# A nanobody against an SMI1/KNR4 family protein

Target, from Gammaproteobacteria, possibly a single domain: MNILQNLNSKLKIETSESAASSDAINILKQFSKIELPFDYCEIVSEMTEIEILVDNDRYFRIWSPDGCIEMNEAYQIQHYIPCSLAIGDDEGGSALIIMIGNKGFGLYKVDFGDLGFDDAEFISSSLRSLLVDGVGLEKI

Starting nanobody: QVQLQESGGGLVQAGGSLRLSCAASGSVTNINVMGWYRQAPGKQREFVAISLTRSTYYAGSVKGRFTISRDNAKNTVYLQMNSLEPEDTAVYYCNVYYDLEHYWGQGTQVTVSA

Predicted complex (target, then binder):
């Protein structure tokens, strides 16, 4: 059973866009300084720009491959965190970034206005851990 | 190097509309990101909206009511604020990300009365 079919009960998909093509995913793979997590690829193969409501009071979004490229380039994320890839945002001014931080490899939250390795808040070990198991949802 | 001038704030009744604008000046070409943040008294500054080259992103609290746009020829970003609520009362700050730096305006007060 896949991630989007087994979302944690605290999560509701509010809006989304069409699935990414394999070409779009491959272009992101070539852009990325890290190997794309299988979880991200699985998700965007079904739908993209996914807006998710958490506990009926908070939002976050998982970007399409094209959205990832545009946002990572626009904010020059890899300048501040070289081995990273931002793949979403909290709709509150923070990026959700796949990186190695003080708690190891995982998903971290960093304010767009204060980008840096030392300011990253660990959210969860993976998108599956966050979206299915609900680990880290309180940090969104 | 980059100076920001906001305008368009003011007092409006709930349900009303305002349009903010912010012009960037100085030695600037091809600004990466232009956007808006806001700060209510006693609260942290919060994200409102940003405009990239092709995409826009909004805070959940303003989605559907606010529209960001930009005129790259004038280095100007706009925020059309519709269906205003008292909770939108804040100082609104223009933000520009350019050449690895964030630039901030002085802010413009928006007050929404019940």
């Amino acid at each position: 059973m896949n991630i989007l079919q087994n979302l944690n009960s605290k999560l509701k998909i509010e809006t989304s866009e069409s699935a990414a093509s394999s070409d779009a995913i491959n272009i992101l793979k070539q852009f990325s300084k890290i190997e794309l997590p299988f979880d991200y690829c699985e998700i965007v193969s079904e739908m993209t720009e996914i807006e998710i409501l958490v506990d009926n009071d908070r939002y976050f979004r998982i970007w399409s491959p094209d959205g990832c490229i545009e946002m990572n380039e626009a904010y020059q994320i890899q300048h501040y965190i070289p081995c990273s890839l931002a793949i979403g945002d909290d709709e509150g001014g923070s990026a959700l970034i796949i990186m190695i931080g003080n708690k190891g490899f995982g998903l971290y939250k960093v304010d767009f206005g204060d980008l840096g390795f030392d300011d990253a808040e660990f959210i969860s070990s993976s998108l599956r851990s966050l979206l299915v198991d609900g680990v880290g949802l309180e940090k969104i | 190097q980059v100076q920001l001038q906001e305008s368009g704030g003011g007092l409006v009744q709930a349900g009303g509309s305002l349009r903010l604008s912010c012009a960037a000046s100085g030695s600037v070409t091809n600004i990466n990101v232009m956007g808006w943040y806001r700060q209510a008294p006693g609260k942290q500054r919060e994200f409102v909206a940003i405009s990239l080259t092709r995409s826009t992103y909004y805070a959940g609290s303003v989605k559907g009511r606010f529209t960001i746009s930009r005129d790259n020829a004038k280095n100007t970003v706009y925020l059309q604020m519709n269906s205003l609520e008292p909770e939108d009362t804040a100082v609104y700050y223009c933000n520009v990300y350019y050449d690895l730096e964030h630039y901030w305006g002085q802010g413009t007060q928006v007050t929404v009365s019940a």

The site centres on a helical patch of the target, including E70, M71, A74, Y75 and Y80. Strands contribute E49, E51 and R61, and loops add W63, Q76, E91 to G93 and F112 to L115. Numbering runs sequentially along each chain, with no antibody scheme.

All structures and binding effects here are computed, and none has been tested experimentally. Each mutant is compared with the template, the best design up to that point.

## CDR2 along the helical patch

Q: Binder R54 packs against target E70 and forms a salt bridge and backbone hydrogen bond with it. Binder S55 bonds to E70 through backbone and side chain. Would you expect R54G with S55T to bind more strongly or more weakly?

A: Much more weakly, by prediction, and no reliable pose emerges. Glycine removes the charge and may loosen the loop, while threonine adds a branch, but their effects cannot be separated.

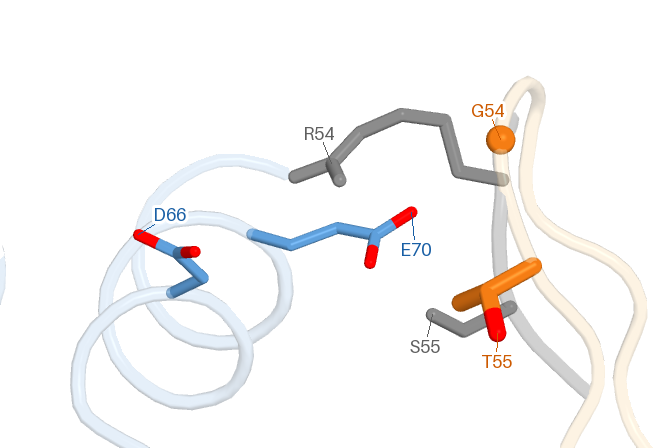
R54G and S55T near target D66 and E70, with old side chains gray, new ones orange and target residues blue. Here and below, any dashes link polar atoms that lie close in one sampled model; the text goes by what most predictions agree on, which may be fewer bonds.

Q: Does S55Y alone, replacing that small hydrogen-bonding partner of target E70, favour or disfavour predicted binding?

A: It disfavours binding, and the model finds no convincing placement. An aromatic ring may be too bulky this close to the helix.

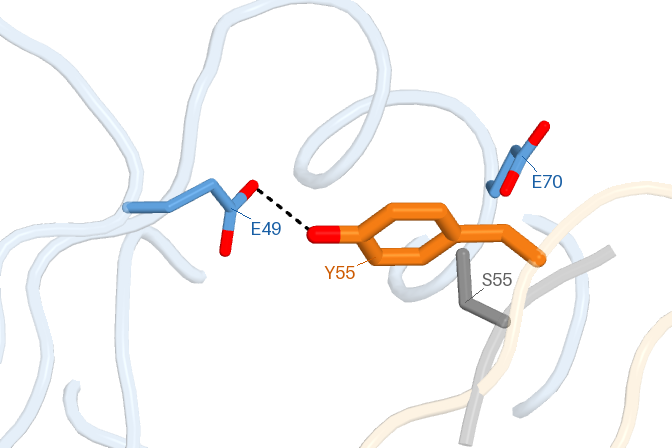
S55Y with target E49 and E70.

Q: Binder Y57 rests on target R61, W63 and M71, while binder A59 grazes target E91. Should Y57V with A59N raise, lower or preserve binding?

A: It lowers predicted binding sharply, leaving the pose uncertain. Valine may be too short to cover W63 and M71, though A59N could also contribute.

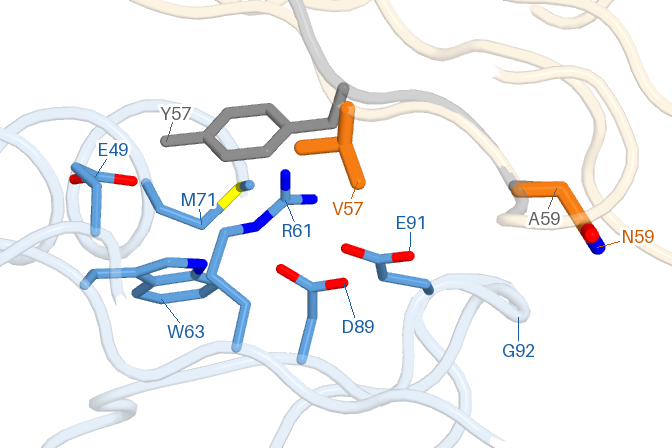
Y57V and A59N laid onto the template's pose, near target R61, W63, M71 and E91.

## CDR3 and the target's tyrosines

Q: Binder Y97 packs on target A74, Y75 and Y80, and hydrogen-bonds to Y80 and the Y75 backbone. Is Y97L worth synthesizing for tighter binding?

A: Probably not, as predicted binding looks unchanged. The nanobody adopts a different pose, however, with L97 just brushing target F105 and S125. The tie therefore does not show that leucine can replace tyrosine at the original site, and the template stays.

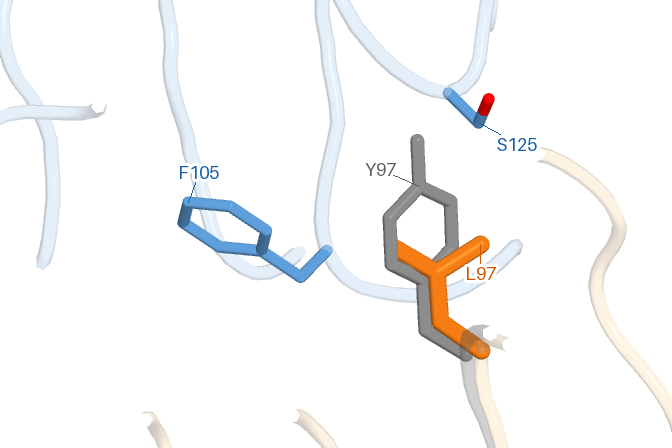
Y97L near target F105 and S125, with the old binder laid onto the new pose.

## CDR2 and the acidic side chains

Q: Binder T53 makes a backbone hydrogen bond to target E70. Up, down or flat: where does T53Y send predicted binding?

A: Far down, with no dependable pose. The lost threonine side chain did not make that bond, so a rigid ring may instead crowd the helix or distort the loop.

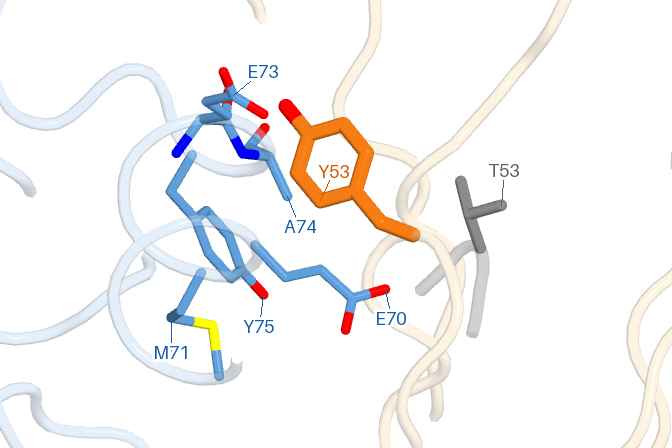
T53Y laid onto the template's pose, beside target E70, M71, E73, A74 and Y75.

Q: If the same threonine, bonded to target E70, is swapped to give T53K, would you expect a stronger or weaker binder?

A: Stronger, in the model, and T53K enters the template. K53 loses the backbone bond and only skims E70, so direct contacts do not explain the gain. A flexible, positive side chain may simply suit this acidic surface.

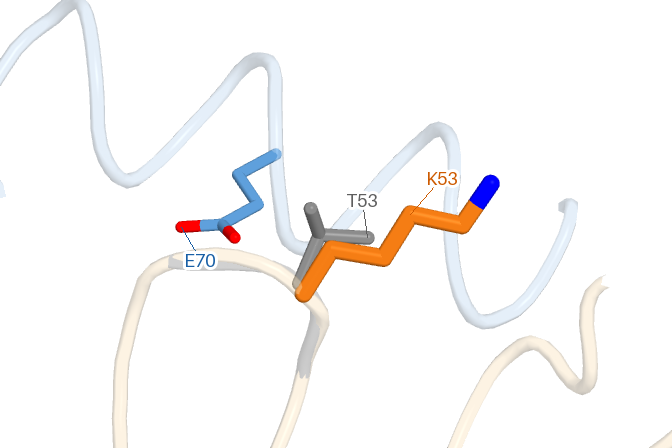
T53K beside target E70.

Q: Binder Y57 lies against target R61, W63 and M71. Is Y57R predicted to favour or disfavour binding?

A: It favours binding and is carried forward. R57 still packs on W63 and M71 and adds a salt bridge to target E49. That pairing probably outweighs the nearby positive charge of target R61 and some lost packing by binder F47, I50 and L52.

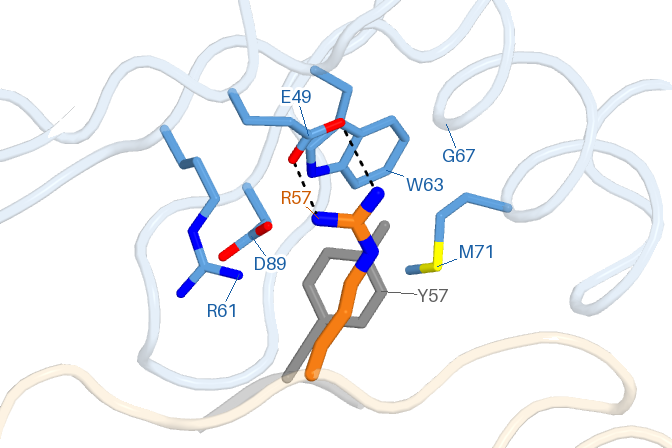
Y57R among target E49, R61, W63 and M71.

Q: In this template, binder R54 packs on target E70 and bonds to it through the backbone. The backbone of binder Y58 bonds to target R61. Does R54K with Y58K raise, lower or preserve predicted binding?

A: It raises it greatly, and both swaps join the template. K54 keeps only the backbone bond, and K58 lightly touches target R61 and E91. Elsewhere, binder Y37 gains a hydrogen bond to the target G113 backbone and binder I50 regains target Y75, while a few other contacts lapse. Added positive charge or a subtle reseating may help, but neither swap can be credited alone.

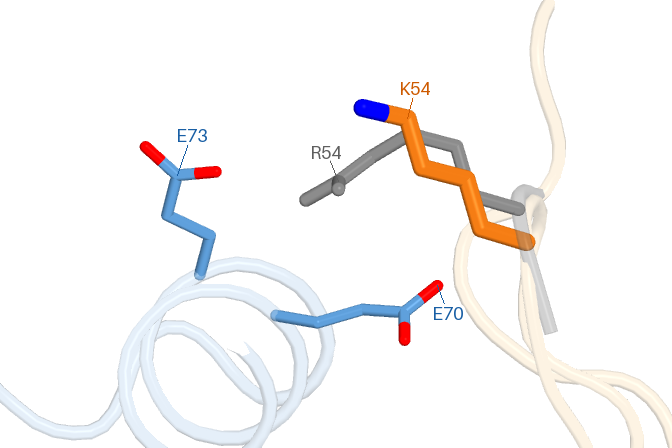
R54K near target E70 and E73.

## Across CDR2 and CDR3

Q: Binder Y97 now packs on target A74, Y75 and L115, still bonding to Y80 and the Y75 backbone. Is Y97S worth making for tighter binding?

A: No, it is predicted to bind far worse. S97 holds no lasting contact, and binder Y37 and G60 lose their bonds to the target G113 and E91 backbones. Serine has a hydroxyl but apparently lacks the reach to use it here.

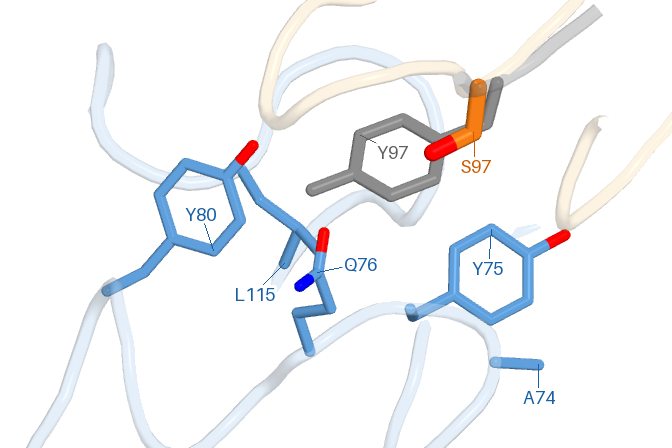
Y97S with target A74, Y75, Y80 and L115.

Q: Binder S55 hydrogen-bonds to target E70, and binder R57 pairs with target E49 while covering W63 and M71. Is predicted binding up, down or flat for S55N with R57Y?

A: Steeply down. N55 keeps both kinds of bond to E70, and Y57 packs on target R61, W63 and M71, but the salt bridge is gone, as is binder Y37's bond. The earlier Y57R gain points to the reversal as a likely cause, though S55N may share responsibility.

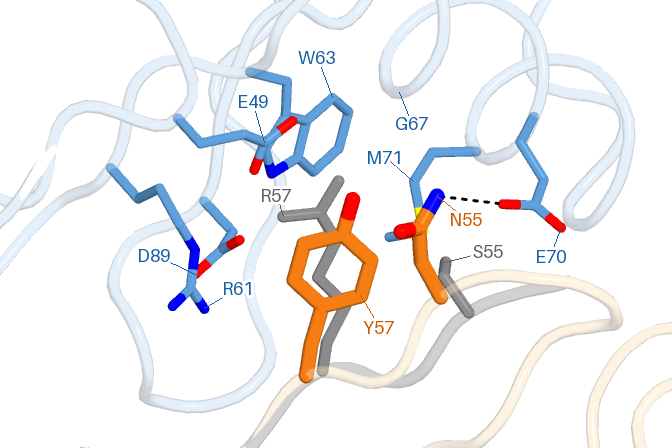
R57Y and S55N near target E49, R61, W63, E70 and M71.

Q: Binder S55 bonds to target E70 through backbone and hydroxyl, and binder D99 is at the margin of target Q76. Would you expect S55I with D99E to be stronger or weaker?

A: Neither: predicted binding is comparable, and the template is retained. I55 keeps the backbone bond and packs on target E70 and M71, perhaps making up for the missing hydroxyl. E99 remains marginal to Q76.

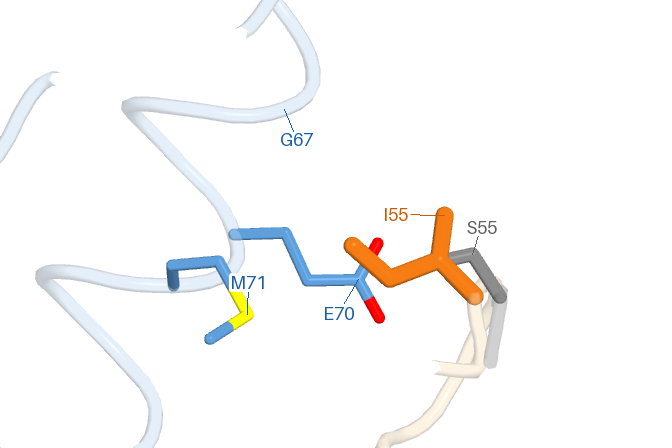
S55I beside target G67, E70 and M71.

Q: Does Y97W, replacing the binder tyrosine that packs on target A74, Y75 and L115 and bonds to Y75 and Y80, favour or disfavour predicted binding?

A: It strongly disfavours it. W97 packs on target Y75, Y80, G113 and L115 but makes neither hydrogen bond. A larger aromatic surface seems a poor substitute for a well-placed hydroxyl.

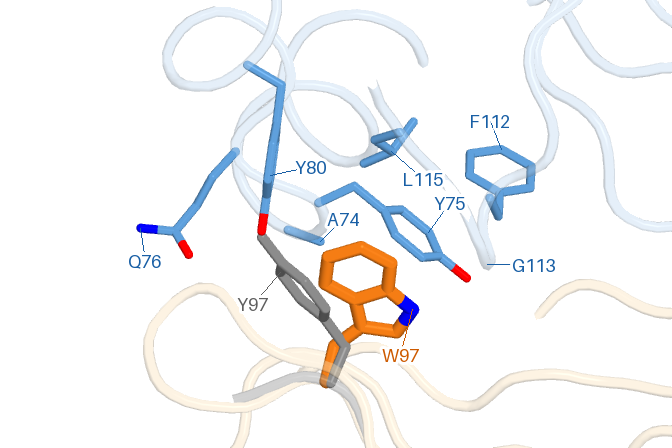
Y97W among target Y75, Y80, G113 and L115.

Q: Binder K58 sits at the edge of target R61 and E91, and binder Y97 packs and bonds around target Y75. Should K58Y with Y97V raise, lower or preserve binding?

A: It lowers predicted binding by a wide margin. Y58 only grazes E91, and V97 keeps just the packing on Y75. Binder Y37 loses its bond too. Valine probably underfills the site, but removing the lysine may also matter.

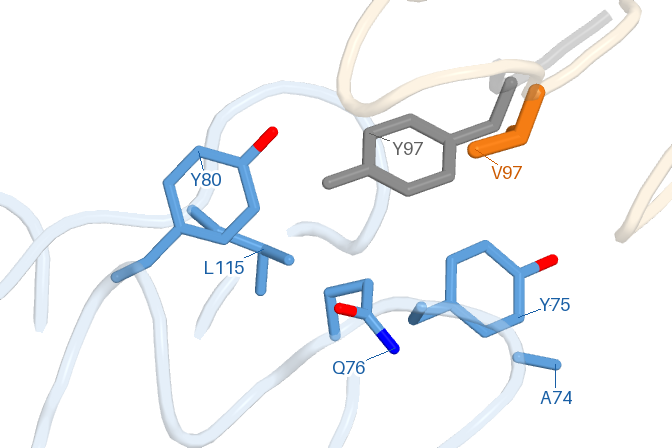
Y97V with target A74, Y75, Y80 and L115.

Q: Is Y97K, in place of the binder ring that covers target A74, Y75 and L115 and bonds to Y75 and Y80, a good candidate for tighter binding?

A: No, the model has it binding much worse. K97 packs on Y75 and still bonds to Y80, but loses A74, L115 and the Y75 backbone bond. Reach and a donor group appear insufficient without tyrosine's shape.

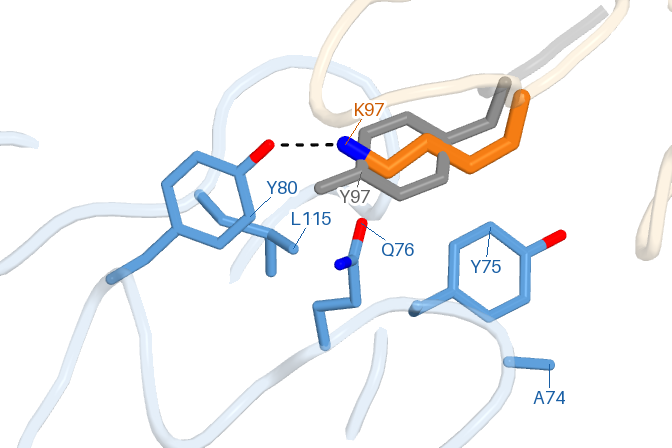
Y97K with target A74, Y75, Y80 and L115.

Q: Binder I50 packs on target M71 and Y75. Binder L100 packs on target Q76, H79 and Y80, with a backbone bond to Q76. Up, down or flat for I50L with L100S?

A: Far down, by prediction. L50 keeps only Y75, and S100 hydrogen-bonds to Q76 and Y80 but loses the packing. Binder N32, Y37 and S55 each lose a bond as well. Reduced nonpolar contact at either position could be responsible.

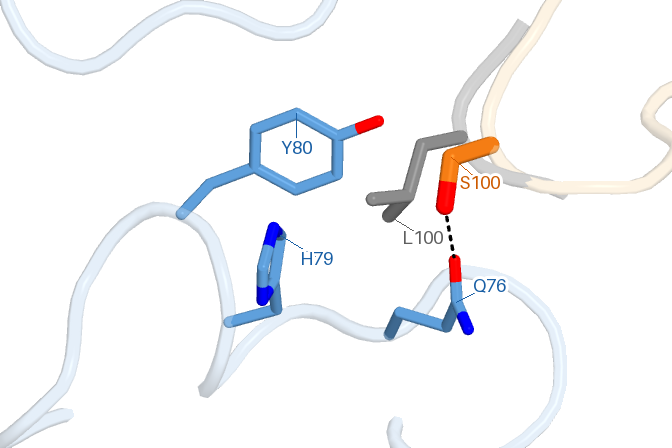
L100S near target Q76, H79 and Y80.

Q: Binder R57 bridges to target E49 and lies across target W63 and M71. Would you expect R57S to be stronger or weaker?

A: Much weaker in the prediction, with no trustworthy pose. Serine probably supplies neither the packing that tyrosine and arginine share nor arginine's charge pairing.

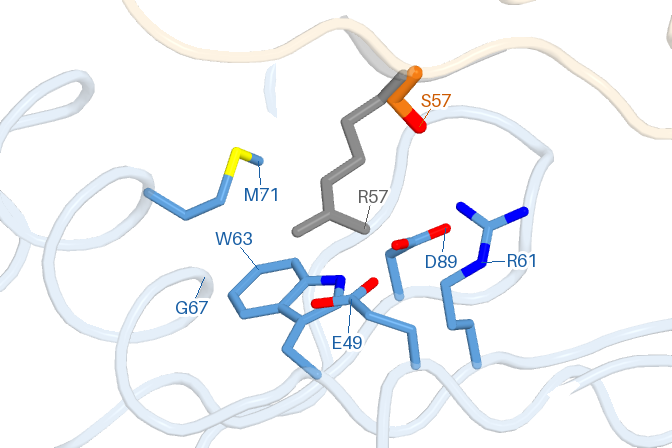
R57S laid onto the template's pose, near target E49, R61, W63 and M71.

## What the target wants

The best design carries T53K, R54K, Y57R and Y58K. It has a confidently modelled interface and is predicted to bind far better than the start.

Final nanobody: QVQLQESGGGLVQAGGSLRLSCAASGSVTNINVMGWYRQAPGKQREFVAISLKKSTRKAGSVKGRFTISRDNAKNTVYLQMNSLEPEDTAVYYCNVYYDLEHYWGQGTQVTVSA

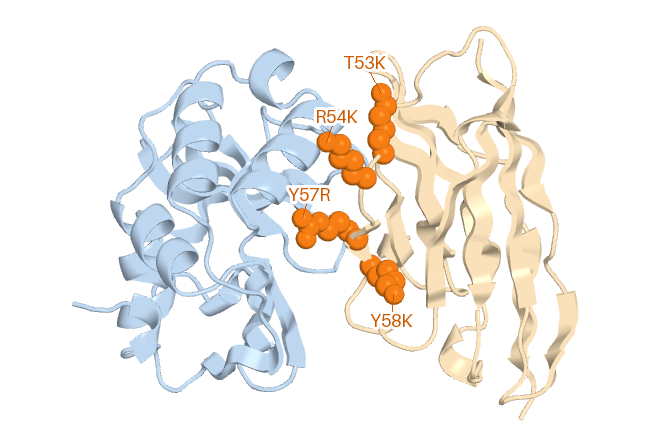
The final complex, target pale blue and binder pale orange, with side chains that differ from the start as orange spheres.

The predictions favour a long, positive side chain at binder position 57, where arginine covers target W63 and M71 and reaches E49. At 97 they favour tyrosine, which combines packing around target Y75 with two hydrogen bonds. Nothing else tried there matches it in this pose.

Lysines at binder 53, 54 and 58 suit the acidic surroundings in the models, although they form no salt bridges and the last two are only supported as a pair. Binder 54 and 55 hold target E70 through their backbones, and 55 accepts serine or, alongside D99E, isoleucine. Binder I50 and L100 provide nonpolar packing that looks worth keeping.

The predictions argue against tyrosine at 53 or 55, short side chains at 57, and adding positive charge indiscriminately, as Y97K shows.